# A nanobody at the surface of RipA

The target is RipA, an HTH-type transcriptional regulator from Actinomycetota. The binding site lies mostly on strands and loops near its N-terminus, bordered by an acidic loop and a helix.

Target sequence: MIVATFPMGPGSVFDWHAHPDHQLAWSSSGVLTVRSEDSTWVLPPTRALWIPAGVPHQTLSSGSATMQTLYVRPAGCPISWPAPTPVAASLLLAELIAYLDSDTLDAQRRARGEAVLADLLEPVGLATIELRMPAGEPARRVAQALRANPADKRTLADWGREVAASGRTLERAFLADTGVPFARWRTLLRLRAALPALAAGEPVGNVARHVGYESTSAFVAAFSRETGTTPAAHFRRRAGATDPDTSRPASD

Starting nanobody (VHH): QVQLQESGGGLVQAGGSLRLSCAASGRTRRIVDMGWFRQAPGKEREFVATINLIMLRTYYTDSVKGRFTISRDNAKNTVYLQMNSLKPDDTAVYYCAASRKGYPDYNIEGNYDYWGQGTQVTVSS

Modelled complex:
């Protein structure tokens, strides 16, 4: 396994690429966004993404982040997951990545550390909101405009006037191409757009307004329905035993 | 500690070709990017090309795209710059550079930790 460090300033992008090694994408600080053809994953330091060899992907950061990622040869790898898979990034996994990032680690210690790291890769649920784009115009133009401004409140009728198509034609195109009605598609878009700010710990009410919700409770309800968890709980970093911000029994 | 040693510089006629080599030695395991900068007399050092050794991505300044090719030796810690269709404006000291990190801003001189001594390339008209 090879550990490589990728400092990312705000708005940084590693554009679409693929490589022959498996990758465990993880950041020691900040939030990563990883895109595949069909899916988007938002990764705070408490989550990593296993990317199988040869899978095309793009990595982005809206804020500052430090990506410390692992590259693993497929030959002799015990993991055979066929698709990008979210995993928990425990404190032990994080420290083990740092341990393996040594220039002076001998081959036997490295092999043992790599074996323990492989054992720690446990799949978890992560709010990945799959959002398919419409294939053809004019629906594709509407979807691109909404991706650029998720808070846009124009109805399908309004969009129909903008792109010279009927609202019914647009609705049919969204359903056929994306598998969901426009209203649902826009809800998923807004929730996905909220993920980076939520993962960064921004206040839920501010995030809700930014993506076009008039009430925080409506946003929380929509998020919980789509992800099975609340915005506050979904990205919560697991507190250590000595974290002064937690209400834990005295045990230091 | 990483040491970089350039070779392959020299005098060549316009339209000719040269191949520069950069050999890395020492603690090379953590090198992520290796590339080339150049400095003409009286000018600031400028980015030429880099390769990310992990993602296997190559990057070039616009003035050398299609003429220069950066590559690596699979068996050695060595990076090559194949320079074809050389012009008098390519005359410079060429420096090998390496970074322990993969920056999205691959063309920023300050992102490179290790530098070679430089090799002179002179293109005569």
């Amino acid at each position: 396994m090879i550990v490589a460090t990728f400092p990312m300033g705000p708005g940084s992008v590693f554009d679409w690429h693929a490589h022959p090694d498996h990758q465990l994408a993880w950041s020691s600080s900040g939030v990563l966004t990883v895109r595949s053809e069909d899916s988007t994953w938002v990764l705070p330091p408490t989550r990593a993404l296993w990317i199988p060899a040869g899978v095309p992907h793009q990595t982005l950061s809206s804020g500052s982040a430090t990506m410390q990622t692992l590259y693993v040869r497929p030959a002799g790898c015990p993991i055979s997951w066929p698709a990008p898979t979210p995993v928990a990034a425990s404190l032990l996994l994080a420290e083990l990545i740092a341990y393996l990032d040594s220039d002076t680690l001998d081959a036997q210690r490295r092999a043992r550390g790599e074996a323990v790291l492989a054992d720690l890769l446990e799949p978890v649920g992560l709010a990945t909101i799959e959002l398919r784009m419409p294939a053809g115009e004019p629906a594709r133009r509407v979807a691109q405009a909404l991706r650029a401004n998720p808070a846009d409140k124009r109805t399908l009728a309004d969009w129909g006037r903008e792109v010279a198509a009927s609202g019914r034609t647009l609705e049919r195109a969204f359903l056929a191409d994306t598998g969901v009605p426009f209203a649902r598609w826009r809800t998923l878009l807004r929730l996905r757009a909220a993920l980076p700010a939520l993962a960064a710990g921004e206040p839920v009410g501010n995030v809700a307004r930014h993506v076009g919700y008039e009430s925080t409770s409506a946003f929380v309800a929509a998020f919980s329905r789509e992800t099975g968890t609340t915005p506050a709980a979904h990205f919560r970093r697991r507190a250590g035993a000595t974290d002064p911000d937690t209400s834990r029994p005295a045990s230091d | 500690q990483v040491q970089l040693q350039e070779s392959g510089g020299g005098l060549v006629q316009a339209g000719g070709s040269l191949r520069l080599s950069c050999a890395a030695s020492g603690r090379t395991r953590r090198i992520v990017d290796m590339g080339w900068f150049r400095q003409a007399p009286g000018k600031e050092r400028e980015f030429v090309a880099t390769i990310n050794l992990i993602m296997l991505r190559t990057y070039y300044t616009d003035s050398v795209k299609g003429r220069f090719t950066i590559s690596r030796d699979n068996a050695k810690n060595t990076v090559y710059l194949q320079m074809n269709s050389l012009k008098p404006d390519d005359t410079a000291v060429y420096y090998c550079a390496a970074s322990r990190k993969g920056y999205p801003d691959y063309n920023i001189e300050g992102n490179y930790d290790y530098w070679g001594q430089g090799t002179q390339v002179t293109v005569s008209s």

Numbering is sequential along each chain and follows no antibody scheme. Every structure and every change in binding described here is a computed prediction, with no measurement to confirm it. All substitutions are in the binder, and each variant is built from and compared with the running best, initially the starting nanobody.

## CDR1 and the other binding loops

Binder R27, in CDR1, only grazes target D103 and T104. Is R27G predicted to make a better or a worse binder?

Result: Neither; predicted binding stays comparable. Glycine makes no lasting contact, so the arginine probably adds little despite the nearby aspartate. The starting design remains the running best.

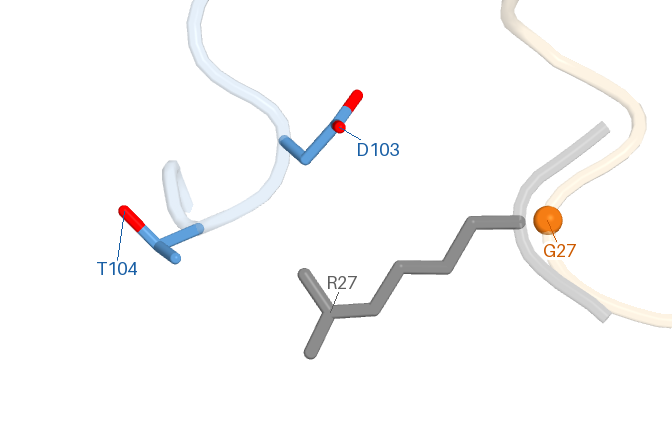
R27G near target D103 and T104, with the old side chain in gray, the new in orange and target residues in blue. In every panel, a dashed line is a polar contact in that particular model; the text counts only contacts that most of the models share.

R27L/R29W/G102N/Y103F alters CDR1 and CDR3. Besides the peripheral R27, it replaces binder R29, which hydrogen-bonds to the backbone of target M1 near the like-charged target R110; G102, which shares a backbone hydrogen bond with target T5; and Y103, which rests on target P7. Is the target expected to be bound less tightly?

Result: Yes, far less tightly in the prediction, and the variant is dropped. No reliable binding position emerges, so the new contacts are unknown and no single substitution can be blamed.

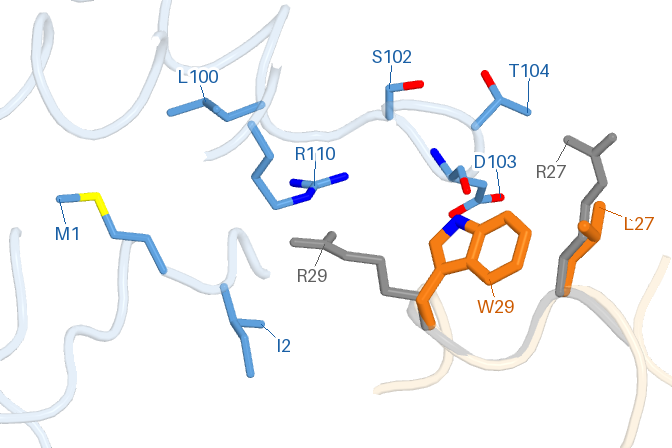
R29W and R27L near target M1, I2, D103, T104 and R110, with the variant laid onto the earlier design's pose.

R29Q/I54E/G102Y/P104K again replaces the binder's links to target M1 and T5. It also changes CDR2's I54, which lies against target Y71, and CDR3's P104, which touches target M8, S12 and F14. Is modelled binding tightened or loosened?

Result: Greatly loosened, by the look of the model, which again cannot place the binder with confidence. Charges at two nonpolar contacts could be costly, as could bulk in place of glycine, but these effects cannot be separated. The starting design stays.

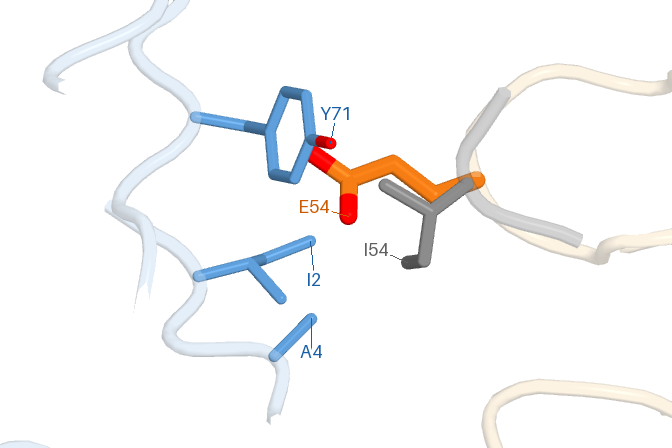
I54E near target I2, A4 and Y71, with the variant laid onto the earlier design's pose.

## CDR2 and CDR3 at the aromatic patch

Binder R57, in CDR2, hydrogen-bonds to the backbone of target W16 and leans on target H17. Is R57M predicted to hurt or help binding?

Result: It helps, in the prediction, and becomes the running best. Methionine gives up the hydrogen bond but lies against target D15 and H17, and also reaches F14. A flexible, uncharged chain probably fits among these rings without the cost of stripping water from arginine.

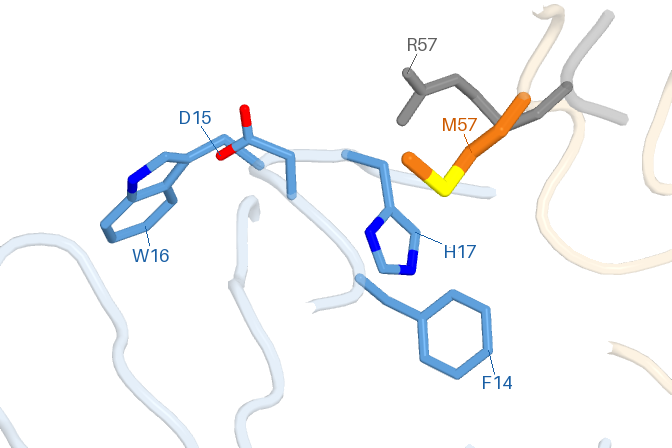
R57M beside target F14, D15, W16 and H17.

I54Y/Y103W/P104T/Y106F changes the binder residues that meet target Y71 (I54), P7 (Y103) and M8, S12 and F14 (P104), plus CDR3's Y106, which has no lasting contact. What verdict describes the predicted effect on binding?

Result: Improvement, as computed, and all four substitutions join M57 in the running best. Binder Y54 spans target I2 and Y71, W103 covers P7, T104 keeps only F14, and F106 stays out of contact. Binder R29, V32 and N52 also gain contact with target I2, A4 and F6, respectively. Larger rings may seat the binder more snugly along this strand, though the credit belongs to the set.

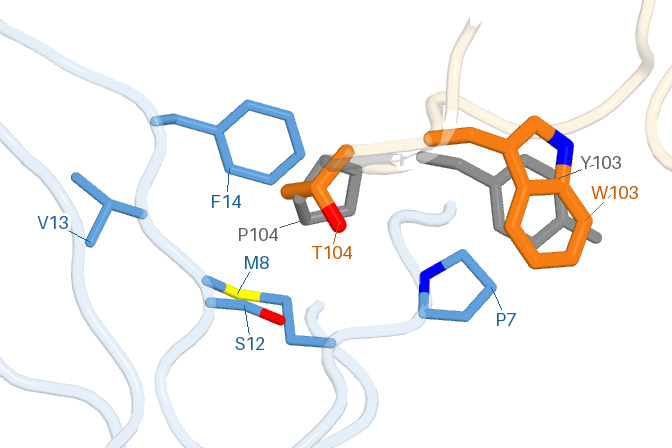
P104T and Y103W beside target P7, M8, S12, V13 and F14.

## The N-terminal strand and the acidic loop

Binder R27 still sits at the fringe of target D103 and T104. Would you expect R27I to give a better or a worse binder?

Result: Neither; the computed binding is comparable, and R27 stays. Isoleucine just brushes target D103, again suggesting that this position matters little. Binder R29 loses its hydrogen bond to target M1 at no evident cost.

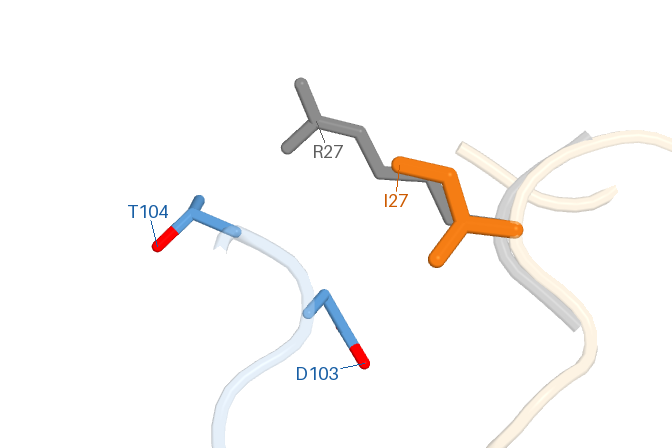
R27I near target D103 and T104.

Binder G102 pairs with target T5, backbone to backbone. Is the target predicted to be bound less tightly after G102R?

Result: Yes, much less tightly in the model, so glycine stays. Arginine presses against target F6 and F14, but the backbone bond disappears, as do the contacts of binder K101 with target T5 and binder T104 with target F14. A new bond from binder R30 to the backbone of target D101 does not compensate. The long side chain probably pries CDR3 off the strand.

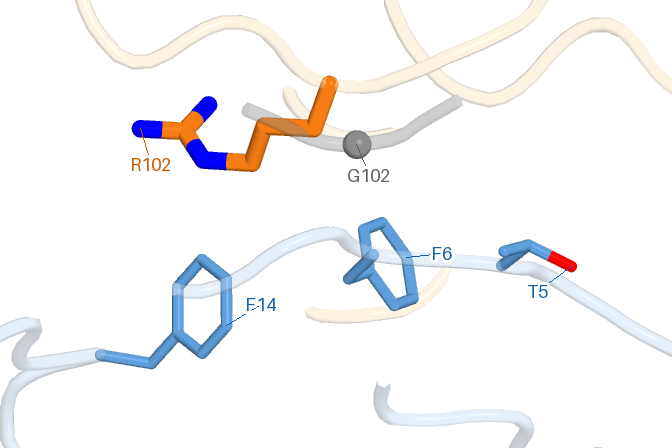
G102R beside target T5, F6 and F14.

R27F/R29I/K101E/G102S replaces the binder's peripheral R27; R29, which meets target M1, I2 and R110; K101, which lies along target T5 and P7; and G102, the backbone partner of T5. Does the prediction show binding tightened or loosened?

Result: Sharply loosened, it predicts, and the variant is set aside. Binder S102 keeps the backbone bond and touches target F6, while E101 retains lysine's contacts. In CDR1, F27 finds no steady partner, I29 moves to target D103, and R30 shifts from D103 toward target I2 and V3. Binder N52 leaves target F6. The rearranged CDR1, the reversed charge or crowding by serine could each contribute; the backbone bond alone is evidently not enough.

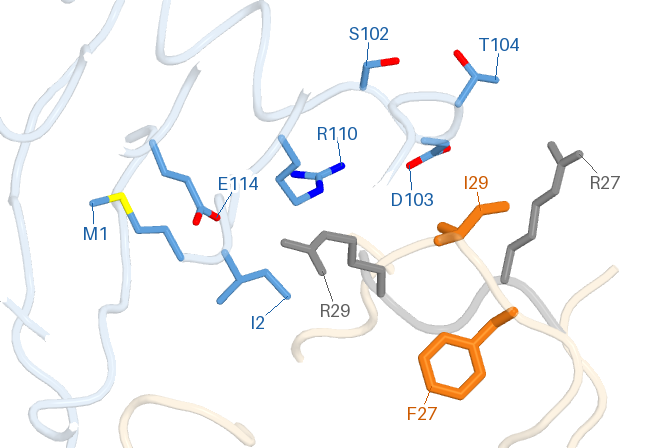
R29I and R27F near target M1, I2, D103, T104 and R110.

R29E/V32L/G102E/T104S again changes the binder's contacts with the target's N-terminus and T5. It also replaces CDR1's V32, nestled against target A4 and F6, and CDR3's T104, which meets target F14. Should it hurt or help modelled binding?

Result: It hurts badly in the model and is not kept. Binder E29 scarcely reaches target I2, L32 keeps only A4, and S104 loses F14. E102 touches target F6 but forfeits the backbone bond, echoing G102R. Any benefit of removing the positive charge near target R110 is hidden, and binder R30 now approaches that arginine instead.

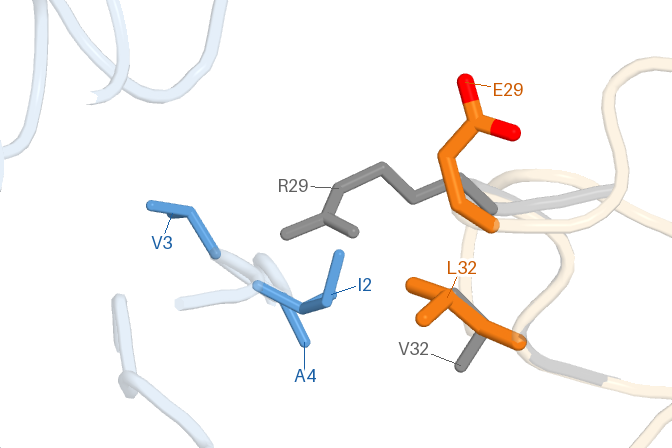
R29E and V32L near target I2, V3 and A4, with the old binder laid onto the new pose.

## Around the target's F14 and P7

Binder Y59, in CDR2, has only a glancing contact with target F14. What is the expected binding consequence of Y59N?

Result: None, or nearly none, in the prediction, and Y59 stays. Asparagine makes no steady contact, so the ring probably lies too far out to contribute much.

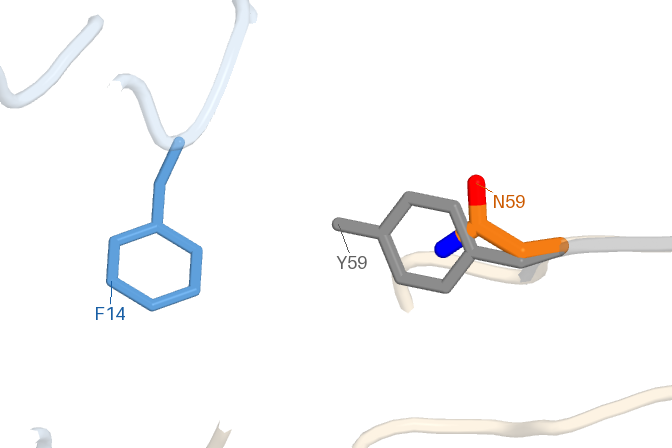
Y59N near target F14.

R27S/V32I/L56E/T104K changes the binder's fringe residue R27, V32 against target A4 and F6, CDR2's L56 at the edge of target H19 and P20, and T104 against target F14. Is the predicted binder better or worse?

Result: A worse binder, as modelled, and it is discarded. Binder S27 makes no steady contact, I32 keeps valine's partners, E56 meets target P20, and K104 trades F14 for a hydrogen bond to the backbone of target V13. Losing that nonpolar contact or adding charges may be responsible, but neither is tested alone.

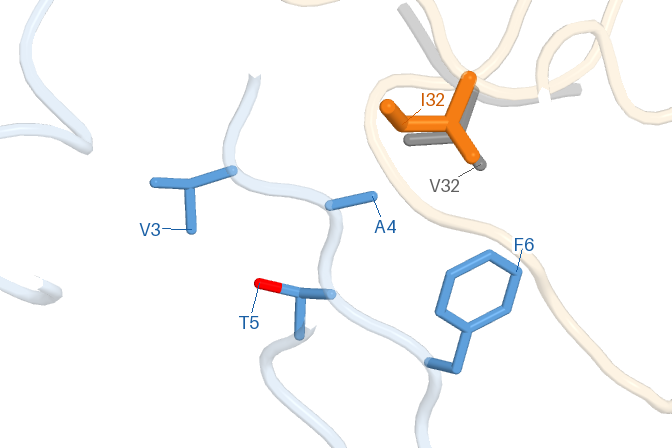
V32I beside target V3, A4, T5 and F6.

The ring of binder W103 covers target P7. Does the model have the target bound less tightly after W103P?

Result: Yes, the predicted loss is large, and tryptophan stays. Proline fails to hold target P7, binder G102 loses its bond to target T5, and binder T104 leaves target F14. Aromatic faces pair well with proline rings, so the substitution probably removes a good contact while also distorting the CDR3 backbone.

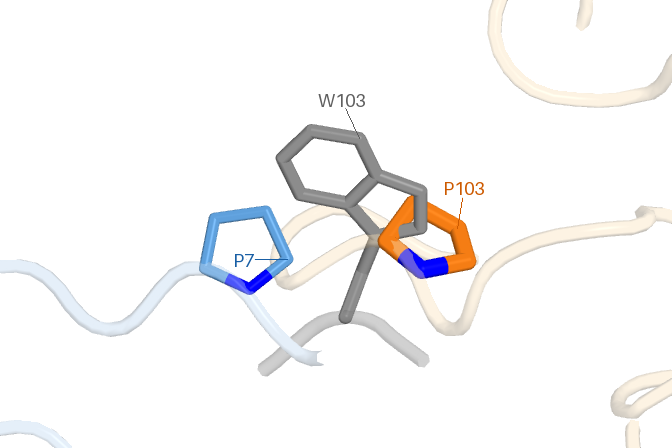
W103P beside target P7.

L56M/K101H/G102S/W103K changes binder L56, near target H19 and P20, and the CDR3 stretch that follows target T5 and P7. Is computed binding tightened or loosened?

Result: Much loosened, going by the prediction, so the running best holds. Binder M56 only skims target A18, H19 and P20, and H101 grazes T5 without reaching P7. S102 again keeps the backbone bond and touches target F6, while K103 still meets P7. Lysine may be a poor stand-in for a flat ring, though the other substitutions could share the blame.

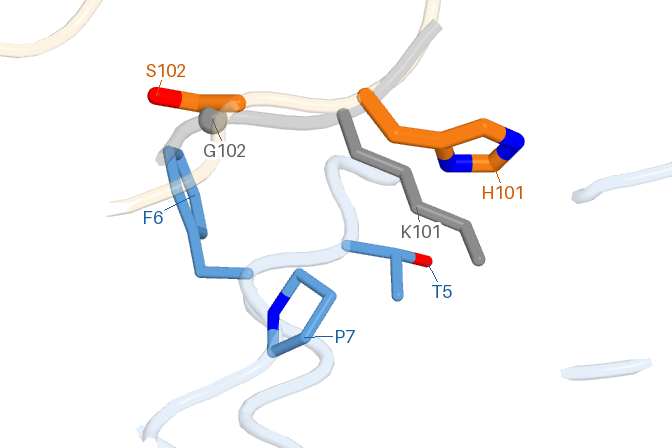
G102S and K101H beside target T5, F6 and P7.

## CDR2 and its neighbors

Y54I/M57R/W103Y/T104P restores starting residues where the binder meets target I2 and Y71 (Y54), F14, D15 and H17 (M57), P7 (W103) and F14 (T104). Is this expected to hurt or help binding?

Result: It hurts greatly, by the computation, and is rejected. Binder R57 hydrogen-bonds to the backbone of target D15 and W16, Y103 keeps P7, and P104 touches S12 and F14. However, I54 no longer reaches target I2, and binder R29, V32 and N52 lose their added strand contacts. Close packing appears to outweigh extra hydrogen bonds here. Only Y106F remains from the earlier changes, so it is unlikely to explain the gains by itself.

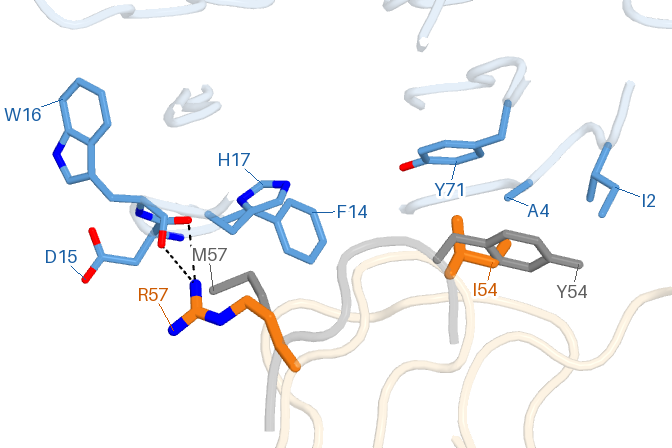
M57R and Y54I beside target I2, A4, F14, D15, W16, H17 and Y71.

Y59K puts a positive charge where the binder's tyrosine brushes target F14. Which verdict sums up the predicted effect?

Result: None; modelled binding is about the same, and Y59 stays. Like asparagine, lysine finds no lasting partner, as suits a peripheral position. Binder N52 slips off target F6 without apparent penalty.

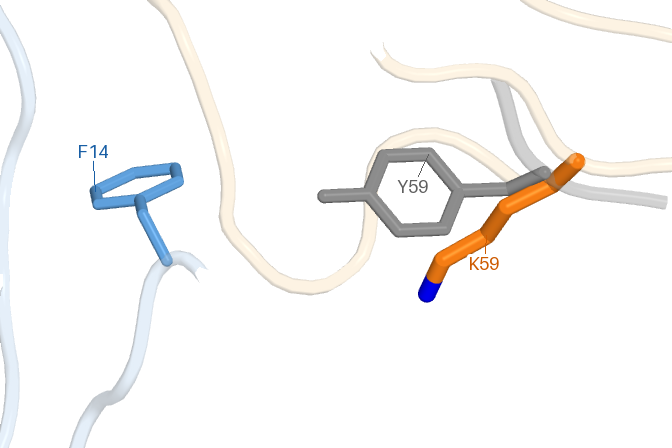
Y59K near target F14.

Binder Y54 bridges target I2 and Y71. Does Y54W make the binder better or worse in the prediction?

Result: Neither; it is predicted to stay comparable, and Y54 is retained. Tryptophan keeps both partners and adds target D21, while binder L56 settles against target H19. The added contacts bring no clear gain, perhaps because tyrosine already covers the useful surface.

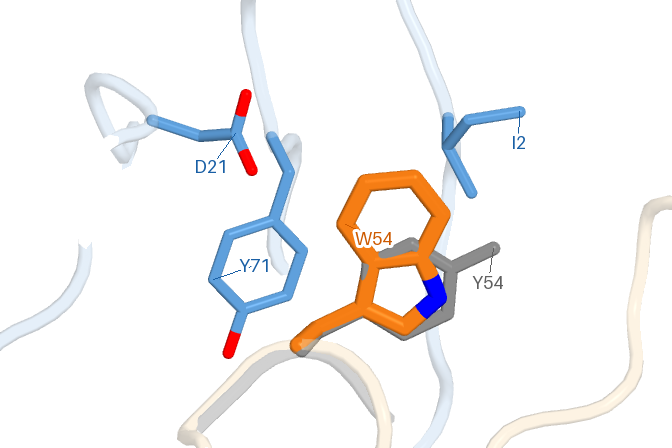
Y54W beside target I2, D21 and Y71.

## The whole interface

The best design overall carries I54Y/R57M/Y103W/P104T/Y106F. It is predicted to bind far better than the starting nanobody, with a confidently modelled interface.

Final sequence: QVQLQESGGGLVQAGGSLRLSCAASGRTRRIVDMGWFRQAPGKEREFVATINLYMLMTYYTDSVKGRFTISRDNAKNTVYLQMNSLKPDDTAVYYCAASRKGWTDFNIEGNYDYWGQGTQVTVSS

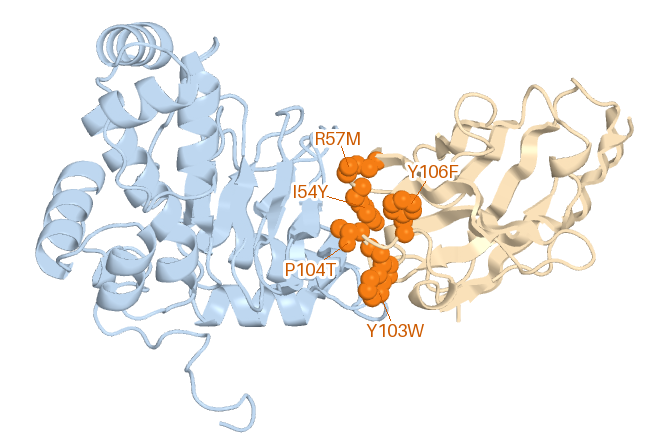
The final complex, with the target in pale blue, the binder in pale orange and side chains that differ from the start as orange spheres.

The predictions favor a binder whose CDR3 lies close along the target's N-terminal strand. That means glycine at binder position 102 to pair with target T5, an aromatic ring at 103 over target P7, and K101 and T104 alongside, touching target T5, P7 and F14. A long side chain at 102 or proline at 103 is costly even alone, and every variant that replaces G102 fares far worse.

Around this, the models favor uncharged packing: tyrosine or tryptophan at binder position 54 across target I2 and Y71, and methionine over arginine at 57 beside target F14 and H17. Binder V32 and M55 also cover target F6, while binder R30 and framework K76 form salt bridges with target D101 and D21, though none of these is tested alone. Binder positions 27 and 59 tolerate the single changes tried and offer no predicted gain. Above all, the predictions argue against giving up the close fit along the strand and aromatic patch in exchange for added bulk or an extra polar contact.